Designing a Minibinder Against RsfS

An aspartate lodged among hydrophobic side chains on a β-sheet is the most distinctive residue of this site on RsfS, a ribosomal silencing factor from Bacteroidota. All structures and binding effects described here are model predictions, not experimental results.

Target sequence: MQEQSLLEAVIKGLQDKKASHINQLDLRELEHRIADYFIIAEAESKIQVRAIAQGVEDFALRMSKEKPYRTEGFENAEWIIVDFINIVVHIFQREARMHYQLEQLWGDAISTPIPD

Starting binder sequence: QKEIKKVLEKILNFLKSQLKKILKNPKLHDPLILLIIWKLEYRAEKEEDEEERKIYKKAIKALRKIREELKKQ

A model of the two together, with the target as the first chain:
């Protein structure tokens, strides 16, 4: 698996579906890390959150031939997780992102904002 | 055997690291516990040794029970 190719596909999927405030967390230097990268983004509505997650899956398949290992959260769409093992994508409804503050839990990671 | 002890230690260190992050938040993040379960499931799937797989499965079962108990609150 080419991790860089999957990273590009995930980011393109987010951008194509107009996700906002895309942030990359690089976890690779963390001991006992849960993944190599978290990619975090948000949208205003549940419909948009679902569309973005589907776009990520579509672009990962087309560009990198990768399917997620697991997904969760499509029904409620406040927080969808798309797990590609070494890359985990977190797509939030905006209010939920502010509520959970996921990025604070990984404040020791290297954060890189990605242009929308 | 010493290999089984190493697998147990690896799992416990991983769980300790992840759960400490999650438990620092006054609110429990149900999807994050699920993500931990998925990582252990993936590792169990890659484990060729049956006894080592059992260690992963026990950890997964415990986490699923904790997750279900927390949902009741």
């Amino acid at each position: 698996m080419q991790e860089q190719s999957l990273l590009e596909a995930v980011i393109k999927g987010l951008q194509d579906k107009k996700a906002s405030h895309i942030n990359q967390l690089d976890l690779r230097e963390l001991e006992h890390r849960i993944a190599d990268y978290f990619i975090i983004a948000e949208a205003e509505s549940k419909i948009q959150v679902r569309a973005i997650a589907q776009g990520v899956e579509d672009f990962a398949l087309r560009m990198s031939k990768e399917k997620p290992y697991r997904t969760e959260g499509f029904e409620n769409a406040e927080w969808i997780i798309v797990d590609f093992i070494n890359i985990v994508v977190h797509i939030f409804q905006r209010e939920a992102r502010m509520h959970y503050q996921l990025e604070q839990l990984w404040g020791d990671a290297i954060s890189t904002p990605i242009p929308d | 055997q010493k290999e089984i002890k190493k697998v147990l230690e690896k799992i416990l260190n991983f769980l300790k690291s992840q759960l400490k992050k999650i438990l620092k938040n006054p609110k429990l993040h149900d999807p994050l516990i699920l993500l931990i379960i998925w990582k252990l499931e993936y590792r169990a799937e890659k484990e060729e040794d049956e006894e080592e797989r059992k260690i992963y499965k026990k950890a997964i079962k415990a986490l699923r029970k904790i997750r279900e108990e927390l949902k009741k609150q």

The binder is a helical protein of 73 residues. Its second helix lies across the target's sheet, where that aspartate, Asp83, sits near Ile81, Ile85 and Val88. Its first helix meets the target's loop at His32 and Ile34 and the stretch from Leu105 to Asp108. Every mutation is in the binder, and each variant is compared with the working design, the best one so far, beginning with the starting sequence.

1. What does Leu35→Phe do in the second helix? Prediction: It is computed to be strongly unfavorable and is dropped. Leucine nestles against target Ile34, Phe38, Asp83 and Val88, whereas phenylalanine reaches only Ile34 and Val88. Other contacts go too, including the salt bridge from binder Lys21 to target Asp108. The rigid ring probably fits this hollow poorly and shifts the binder.

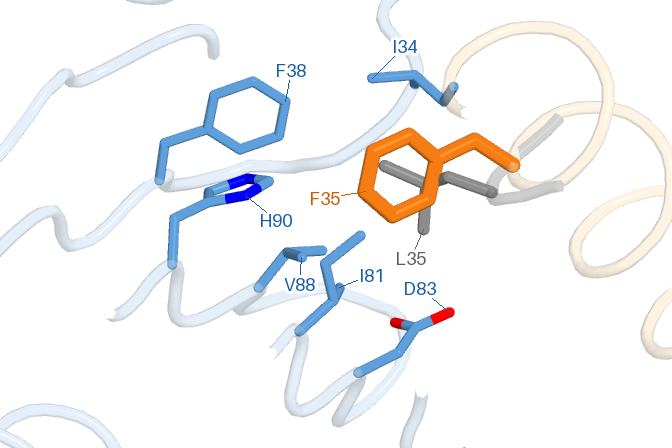
Leu35→Phe near target Ile34, Phe38 and Val88, with the old side chain gray, the new one orange and target residues blue. These views use one predicted model apiece and draw its polar contacts as dashes; a bond that most other predictions lack is treated as absent in the text.

2. How does Leu34→Met, one position earlier, compare? Prediction: The change is computed to be neutral, so leucine stays. Both side chains rest against target Glu72, although binder Trp38 loses touch with target Ile81. Flexible and similar in size, methionine seems a fair substitute.

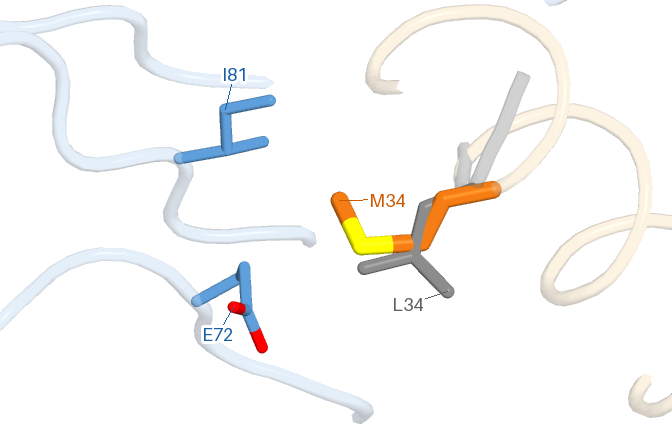
Leu34→Met beside target Glu72 and Ile81.

3. What follows from Leu35→Gln + Glu45→Tyr + Arg67→Thr? Prediction: This set is computed to be highly unfavorable and is discarded. Gln35 trades leucine's partners for target Ile81, and Tyr45 gives up glutamate's hydrogen bond and packing with target Tyr69. Binder Lys39 gains a hydrogen bond to the backbone of target Ile34 but loses its salt bridge to Asp83. Position 67, in the third helix, has no lasting contact either way. A polar amide in a greasy hollow may be costly, but no mutation is isolated.

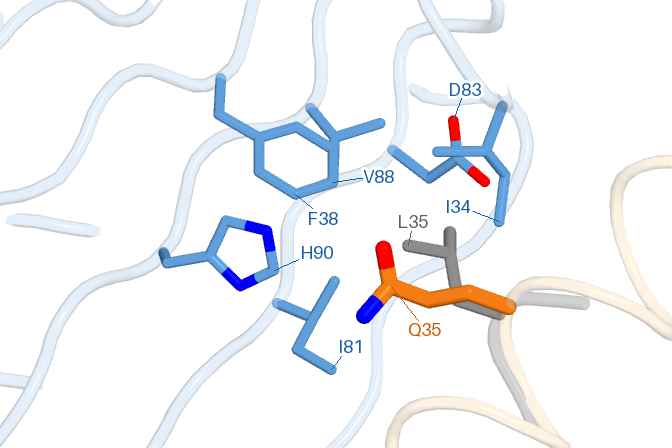
Leu35→Gln among target Ile34, Phe38, Ile81 and Val88.

4. How does the binder respond to Ile22→Leu + Leu35→Tyr + Glu45→His? Prediction: The result is computed to be very unfavorable, and the working design stands. The variant has no reliable placement on the target, so its contacts cannot be read. Ile22, in the first helix, had no stable contact to lose. A bulky ring at position 35 and the removal of the glutamate that bonds to target Tyr69 are likelier causes.

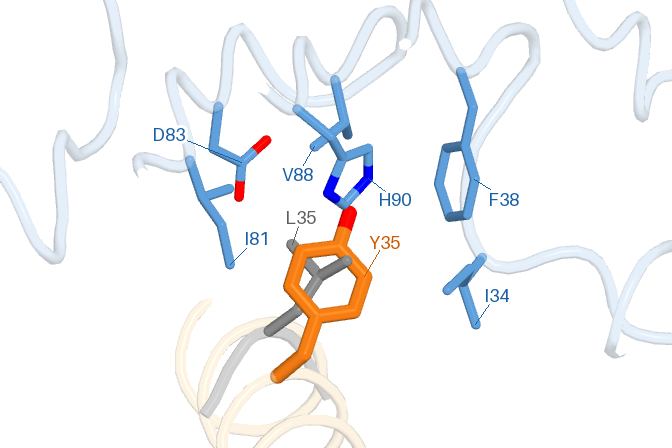
Leu35→Tyr with target Ile34, Phe38, Asp83 and Val88.

5. What is the effect of Lys21→Asp + Lys39→Thr + Glu45→Lys? Prediction: Together they are computed to be strongly unfavorable and are not kept. No dependable binding arrangement emerges. In the working design, binder Lys21 and Lys39 pair with target Asp108 and Asp83, respectively. Removing both positive charges, and adding an acid at position 21, plausibly spoils that match, though the charge reversal at position 45 could contribute.

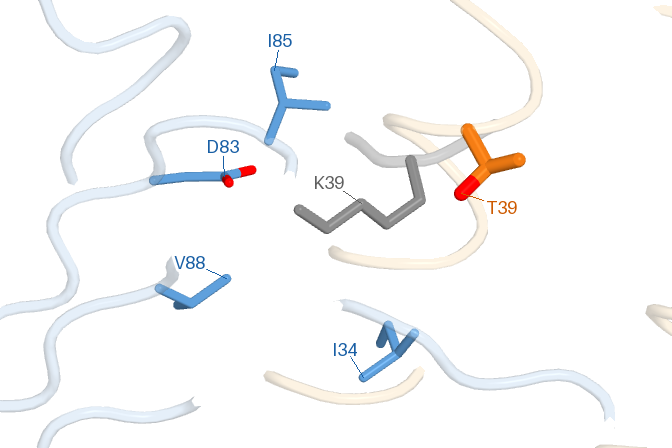
Lys39→Thr, overlaid on the earlier design's pose, near target Ile34, Asp83 and Ile85.

6. What happens with Trp38→Glu, in the middle of the second helix? Prediction: It is computed to be sharply unfavorable, and tryptophan remains. The indole ring spreads over target Arg70, Thr71, Glu72, Ile81 and Asp83. Glutamate touches only Arg70 and brings its negative charge close to Glu72 and Asp83. Repulsion, on top of the lost packing, is the likely explanation.

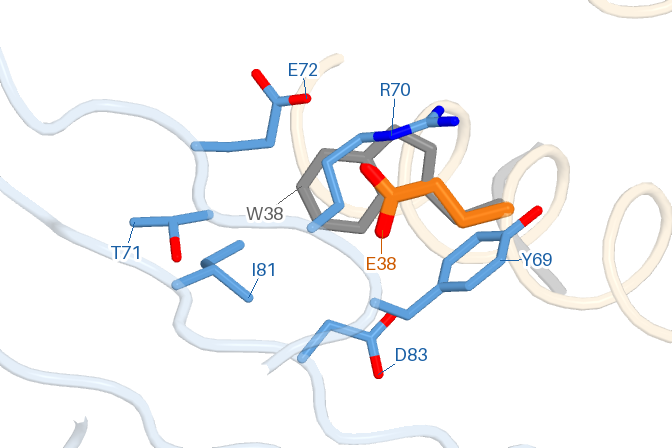
Trp38→Glu facing target Arg70, Glu72, Ile81 and Asp83.

7. How does Leu35→Tyr + Glu41→Asp + Tyr42→Arg fare? Prediction: The trio is computed to be highly unfavorable and is set aside. The model cannot place it with confidence. Besides putting a ring at position 35, it shortens the acid that pairs with target Arg70 and removes the tyrosine lying against target Tyr69 and Ile85. Any of these could matter.

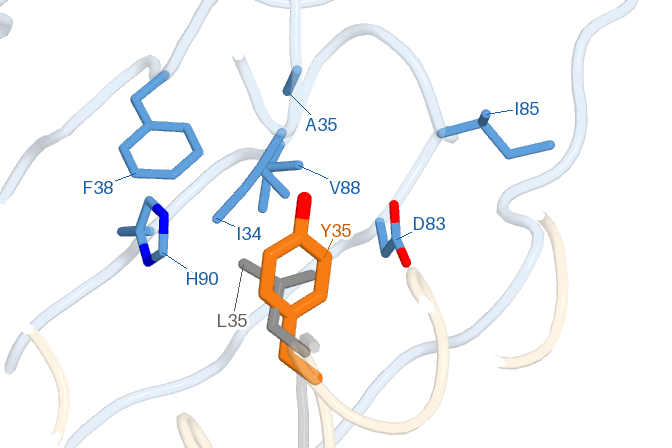
Leu35→Tyr near target Ile34, Ala35, Phe38 and Val88.

8. What does Leu34→Phe do on its own? Prediction: This mutation is computed to be strongly unfavorable, so it is dropped. Phenylalanine meets target Glu72 just as leucine does, and the contacts do not explain the penalty. Since methionine is tolerated, the ring's bulk or stiffness may be responsible.

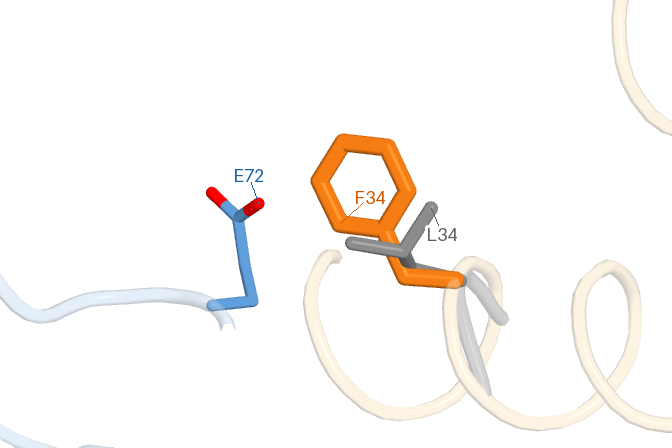
Leu34→Phe next to target Glu72.

9. What comes of Lys21→Leu + Leu35→Phe + Trp38→Gln? Prediction: The combination is computed to be very unfavorable and goes no further. Its position on the target is uncertain. Leu35→Phe is already damaging alone, and here the binder also gives up the charge that pairs with target Asp108 and the broad ring that covers the sheet.

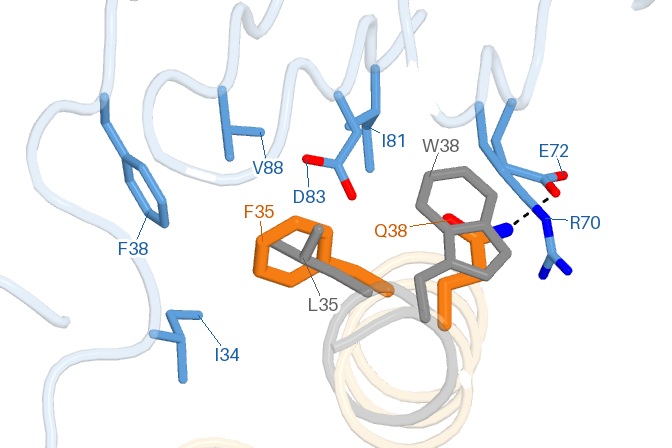
Trp38→Gln and Leu35→Phe with target Ile34, Arg70, Asp83 and Val88.

10. Where does Lys21→Phe + Leu34→Tyr + Tyr42→Leu lead? Prediction: It is computed to be strongly unfavorable, leaving the working design unchanged. No trustworthy complex is obtained. Phenylalanine cannot reproduce lysine's salt bridge to target Asp108 or its hydrogen bond to the Leu105 backbone. Tyr34 resembles the ring in variant 8, and Leu42 offers less surface to target Tyr69, but these effects cannot be separated.

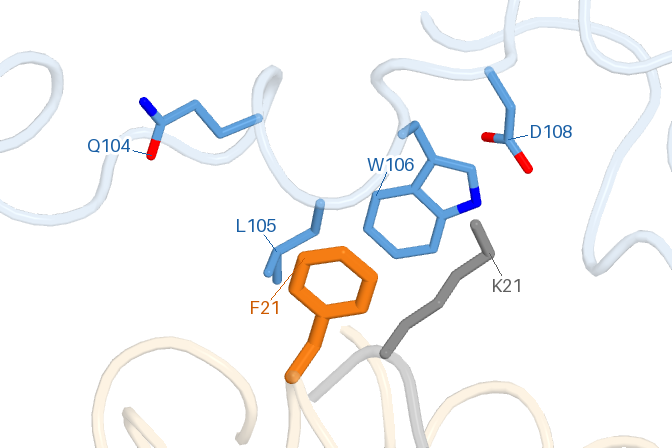
Lys21→Phe, superimposed on the earlier design's pose, beside target Leu105, Trp106 and Asp108.

11. What does Lys27→Ser do at the start of the second helix? Prediction: Its effect is computed to be neutral, and it is not adopted. Lysine leans on target His99, while the short serine only grazes Tyr100. Neither the length nor the charge of lysine appears necessary here.

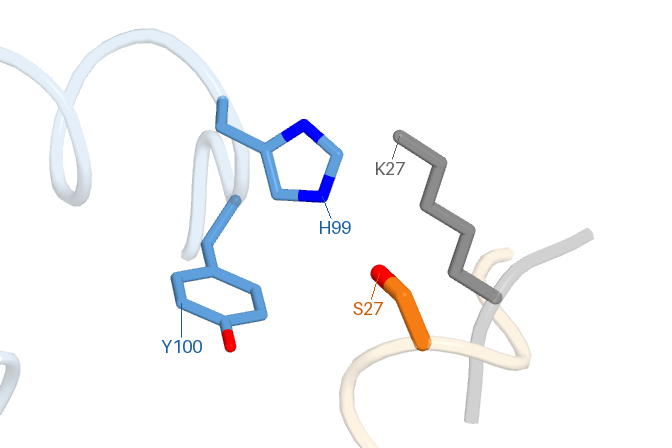
Lys27→Ser near target His99 and Tyr100.

12. And Lys27→Asn at the same position? Prediction: This too is computed to make little difference, so lysine stays. Asparagine settles against target Tyr100 in place of His99. Along with the serine result, this suggests a permissive edge of the interface.

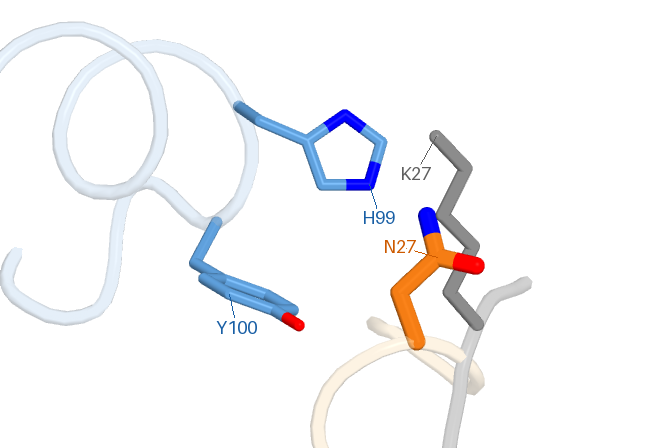
Lys27→Asn alongside target His99 and Tyr100.

13. How does Leu35→Arg affect the design? Prediction: It is computed to be highly unfavorable and is rejected. Arginine forms a salt bridge with target Asp83 and a hydrogen bond to the Ile34 backbone, but it misses target Phe38. Meanwhile binder Lys39 loses its own bridge to Asp83, its packing on Ile34 and its bond to the Ile85 backbone. The arginine seems to displace an existing partner, so a new salt bridge need not be a net gain.

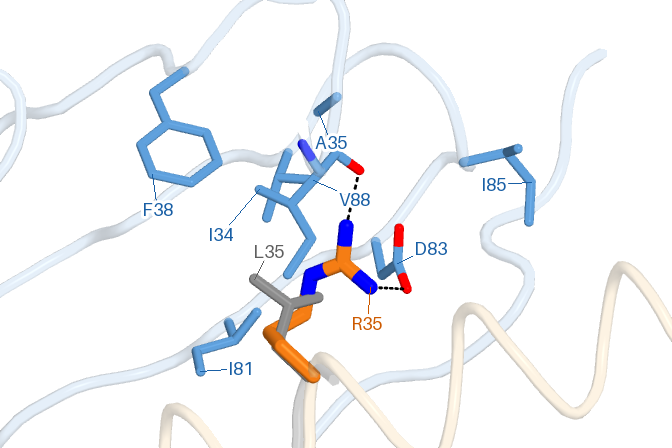
Leu35→Arg among target Ile34, Phe38, Asp83 and Ile85.

14. What results from Gln18→Leu + Pro31→Gln + Leu34→Phe? Prediction: These mutations are computed to be strongly unfavorable, and none is retained. Leu18, in the first helix, still touches target Ile34 but cannot make glutamine's hydrogen bond to the His32 backbone. Gln31 keeps proline's contact with target Trp79 and adds Ile81, while Phe34 stays against Glu72. Leu34→Phe alone carries a large penalty, so the other mutations are hard to judge.

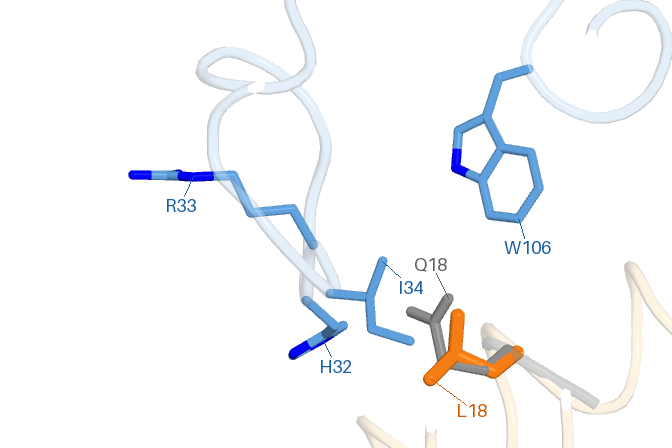
Gln18→Leu by target His32, Arg33 and Ile34.

15. What does Lys21→Arg do in the first helix? Prediction: The mutation is computed to be favorable, and this variant becomes the working design. Arginine preserves the salt bridge to target Asp108, the hydrogen bond to the Leu105 backbone and the packing on Trp106, and it now lies against Leu105 as well. Binder Trp38 also picks up target Tyr69. The broad, flat guanidinium group probably adds contact surface while keeping the charge that suits this spot.

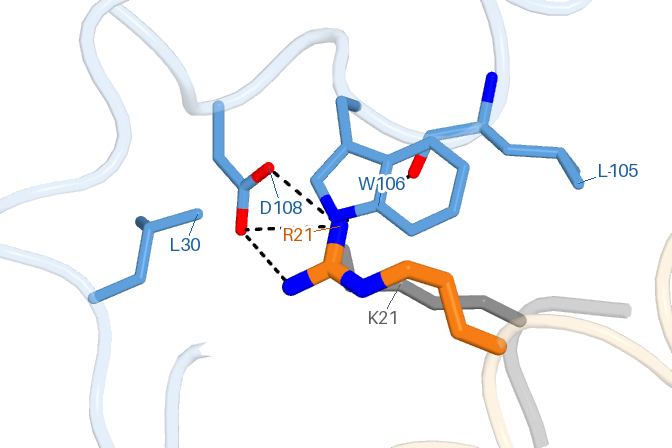
Lys21→Arg with target Leu105, Trp106 and Asp108.

16. With Arg21 in place, what does Ser17→Ala + Gln18→Asn + Pro31→Met do? Prediction: The set is computed to be favorable, and all three mutations join the working design. Ala17 rests on target His32 as serine did. Asn18 keeps the hydrogen bond to the His32 backbone but no longer reaches target Ile34. Met31 extends beyond Trp79 to target Glu72 and Ile81. Wider coverage of the sheet may help, as may alanine's preference for helices, but no single mutation can be credited.

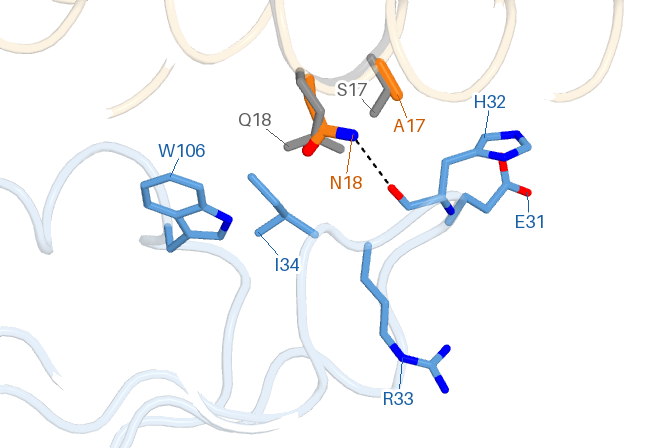
Gln18→Asn and Ser17→Ala near target His32, Arg33 and Ile34.

17. How does Leu28→Ala + Trp38→Asn + Arg43→Lys compare? Prediction: The outcome is computed to be roughly neutral, and the working design is kept. Near the start of the second helix, Leu28 touches target Trp79, Tyr100, Leu102 and Leu105, of which alanine keeps only Trp79. Asn38 covers less than tryptophan but stays against target Tyr69 and Arg70, and forms hydrogen bonds with Arg70 and Asp83. Position 43 makes no persistent contact in either form. The new bonds may offset the lost packing, with a neutral amide avoiding the repulsion suspected for Glu38.

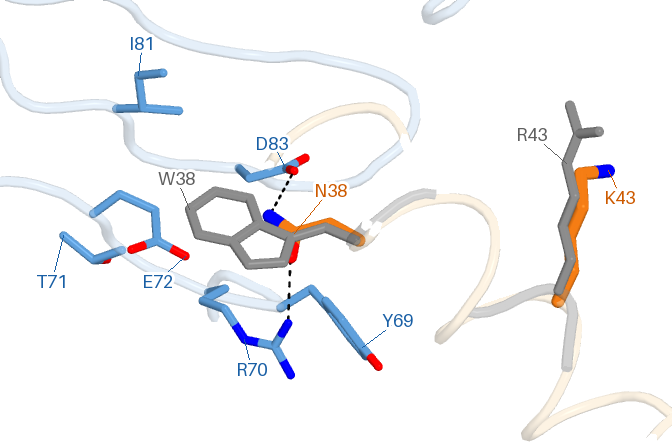
Trp38→Asn and Arg43→Lys with target Tyr69, Arg70 and Asp83.

18. What is the effect of Phe14→Glu + Arg21→Trp + Trp38→Gln? Prediction: This variant is computed to be very unfavorable and is discarded. It finds no convincing position on the target. A charge replaces the first-helix ring that rests on target Ile34, the partner of target Asp108 disappears, and position 38 shrinks. Given variant 17, the loss of Trp38 cannot be assumed to be the cause.

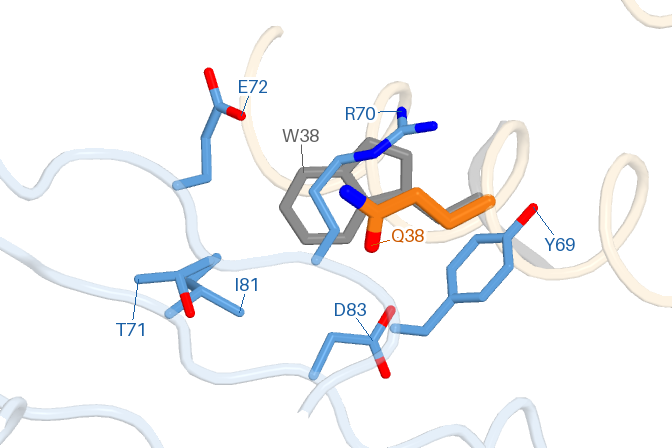
Trp38→Gln opposite target Arg70, Glu72 and Asp83.

19. What does Lys61→Asp do in the third helix? Prediction: It is computed to be neutral and is not carried forward. Neither side chain has a lasting contact with the target, which probably explains why reversing the charge matters so little.

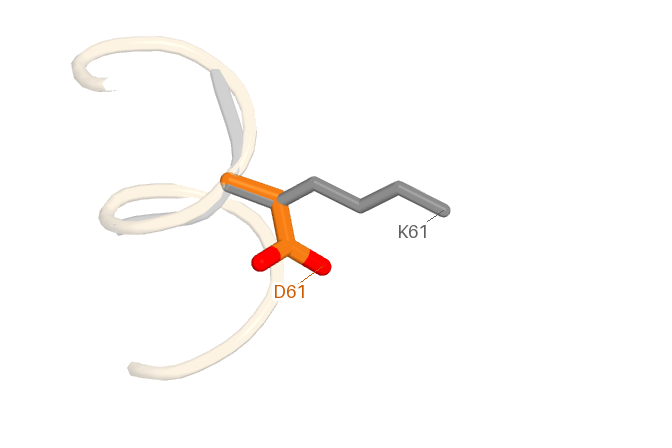
Lys61→Asp, with no target residue close enough to be drawn.

The best design overall is variant 16, carrying Ser17→Ala + Gln18→Asn + Lys21→Arg + Pro31→Met. It is predicted to bind better than the starting design, and its interface is modelled with confidence.

Final binder sequence: QKEIKKVLEKILNFLKANLKRILKNPKLHDMLILLIIWKLEYRAEKEEDEEERKIYKKAIKALRKIREELKKQ

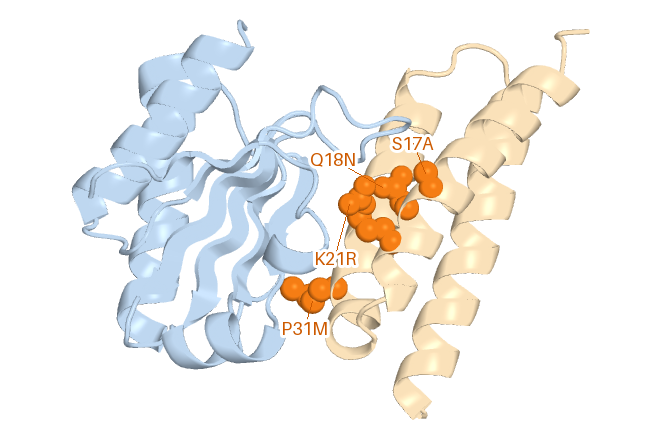
The final complex, with the target pale blue, the binder pale orange and the side chains that differ from the start as orange spheres.

For this target, the predictions favor a second helix that fits the sheet closely. Binder position 35 prefers leucine in the hollow formed by target Ile34, Phe38, Asp83 and Val88, and position 34 takes leucine or methionine. Position 38 suits a broad tryptophan, although a hydrogen-bonding asparagine is tolerated in one combination. Met31, favored as part of a set, joins binder Leu28 and Leu32 around target Trp79.

Around this core, the predictions favor matched charges. Arginine at binder position 21 does better than lysine against target Leu105, Trp106 and Asp108. The best design also retains binder Lys39 against target Asp83, Glu41 against Arg70, and Tyr42 and Glu45 against Tyr69. In its first helix, Phe14 covers target Ile34 and Asn18 bonds to the His32 backbone. These retained contacts are not tested individually, so their separate worth is uncertain. Binder positions 27 and 61 appear forgiving.

The predictions argue against aromatic rings at binder positions 34 and 35, an acid at 38 near target Glu72 and Asp83, and an arginine at 35 that competes with binder Lys39 for the same aspartate.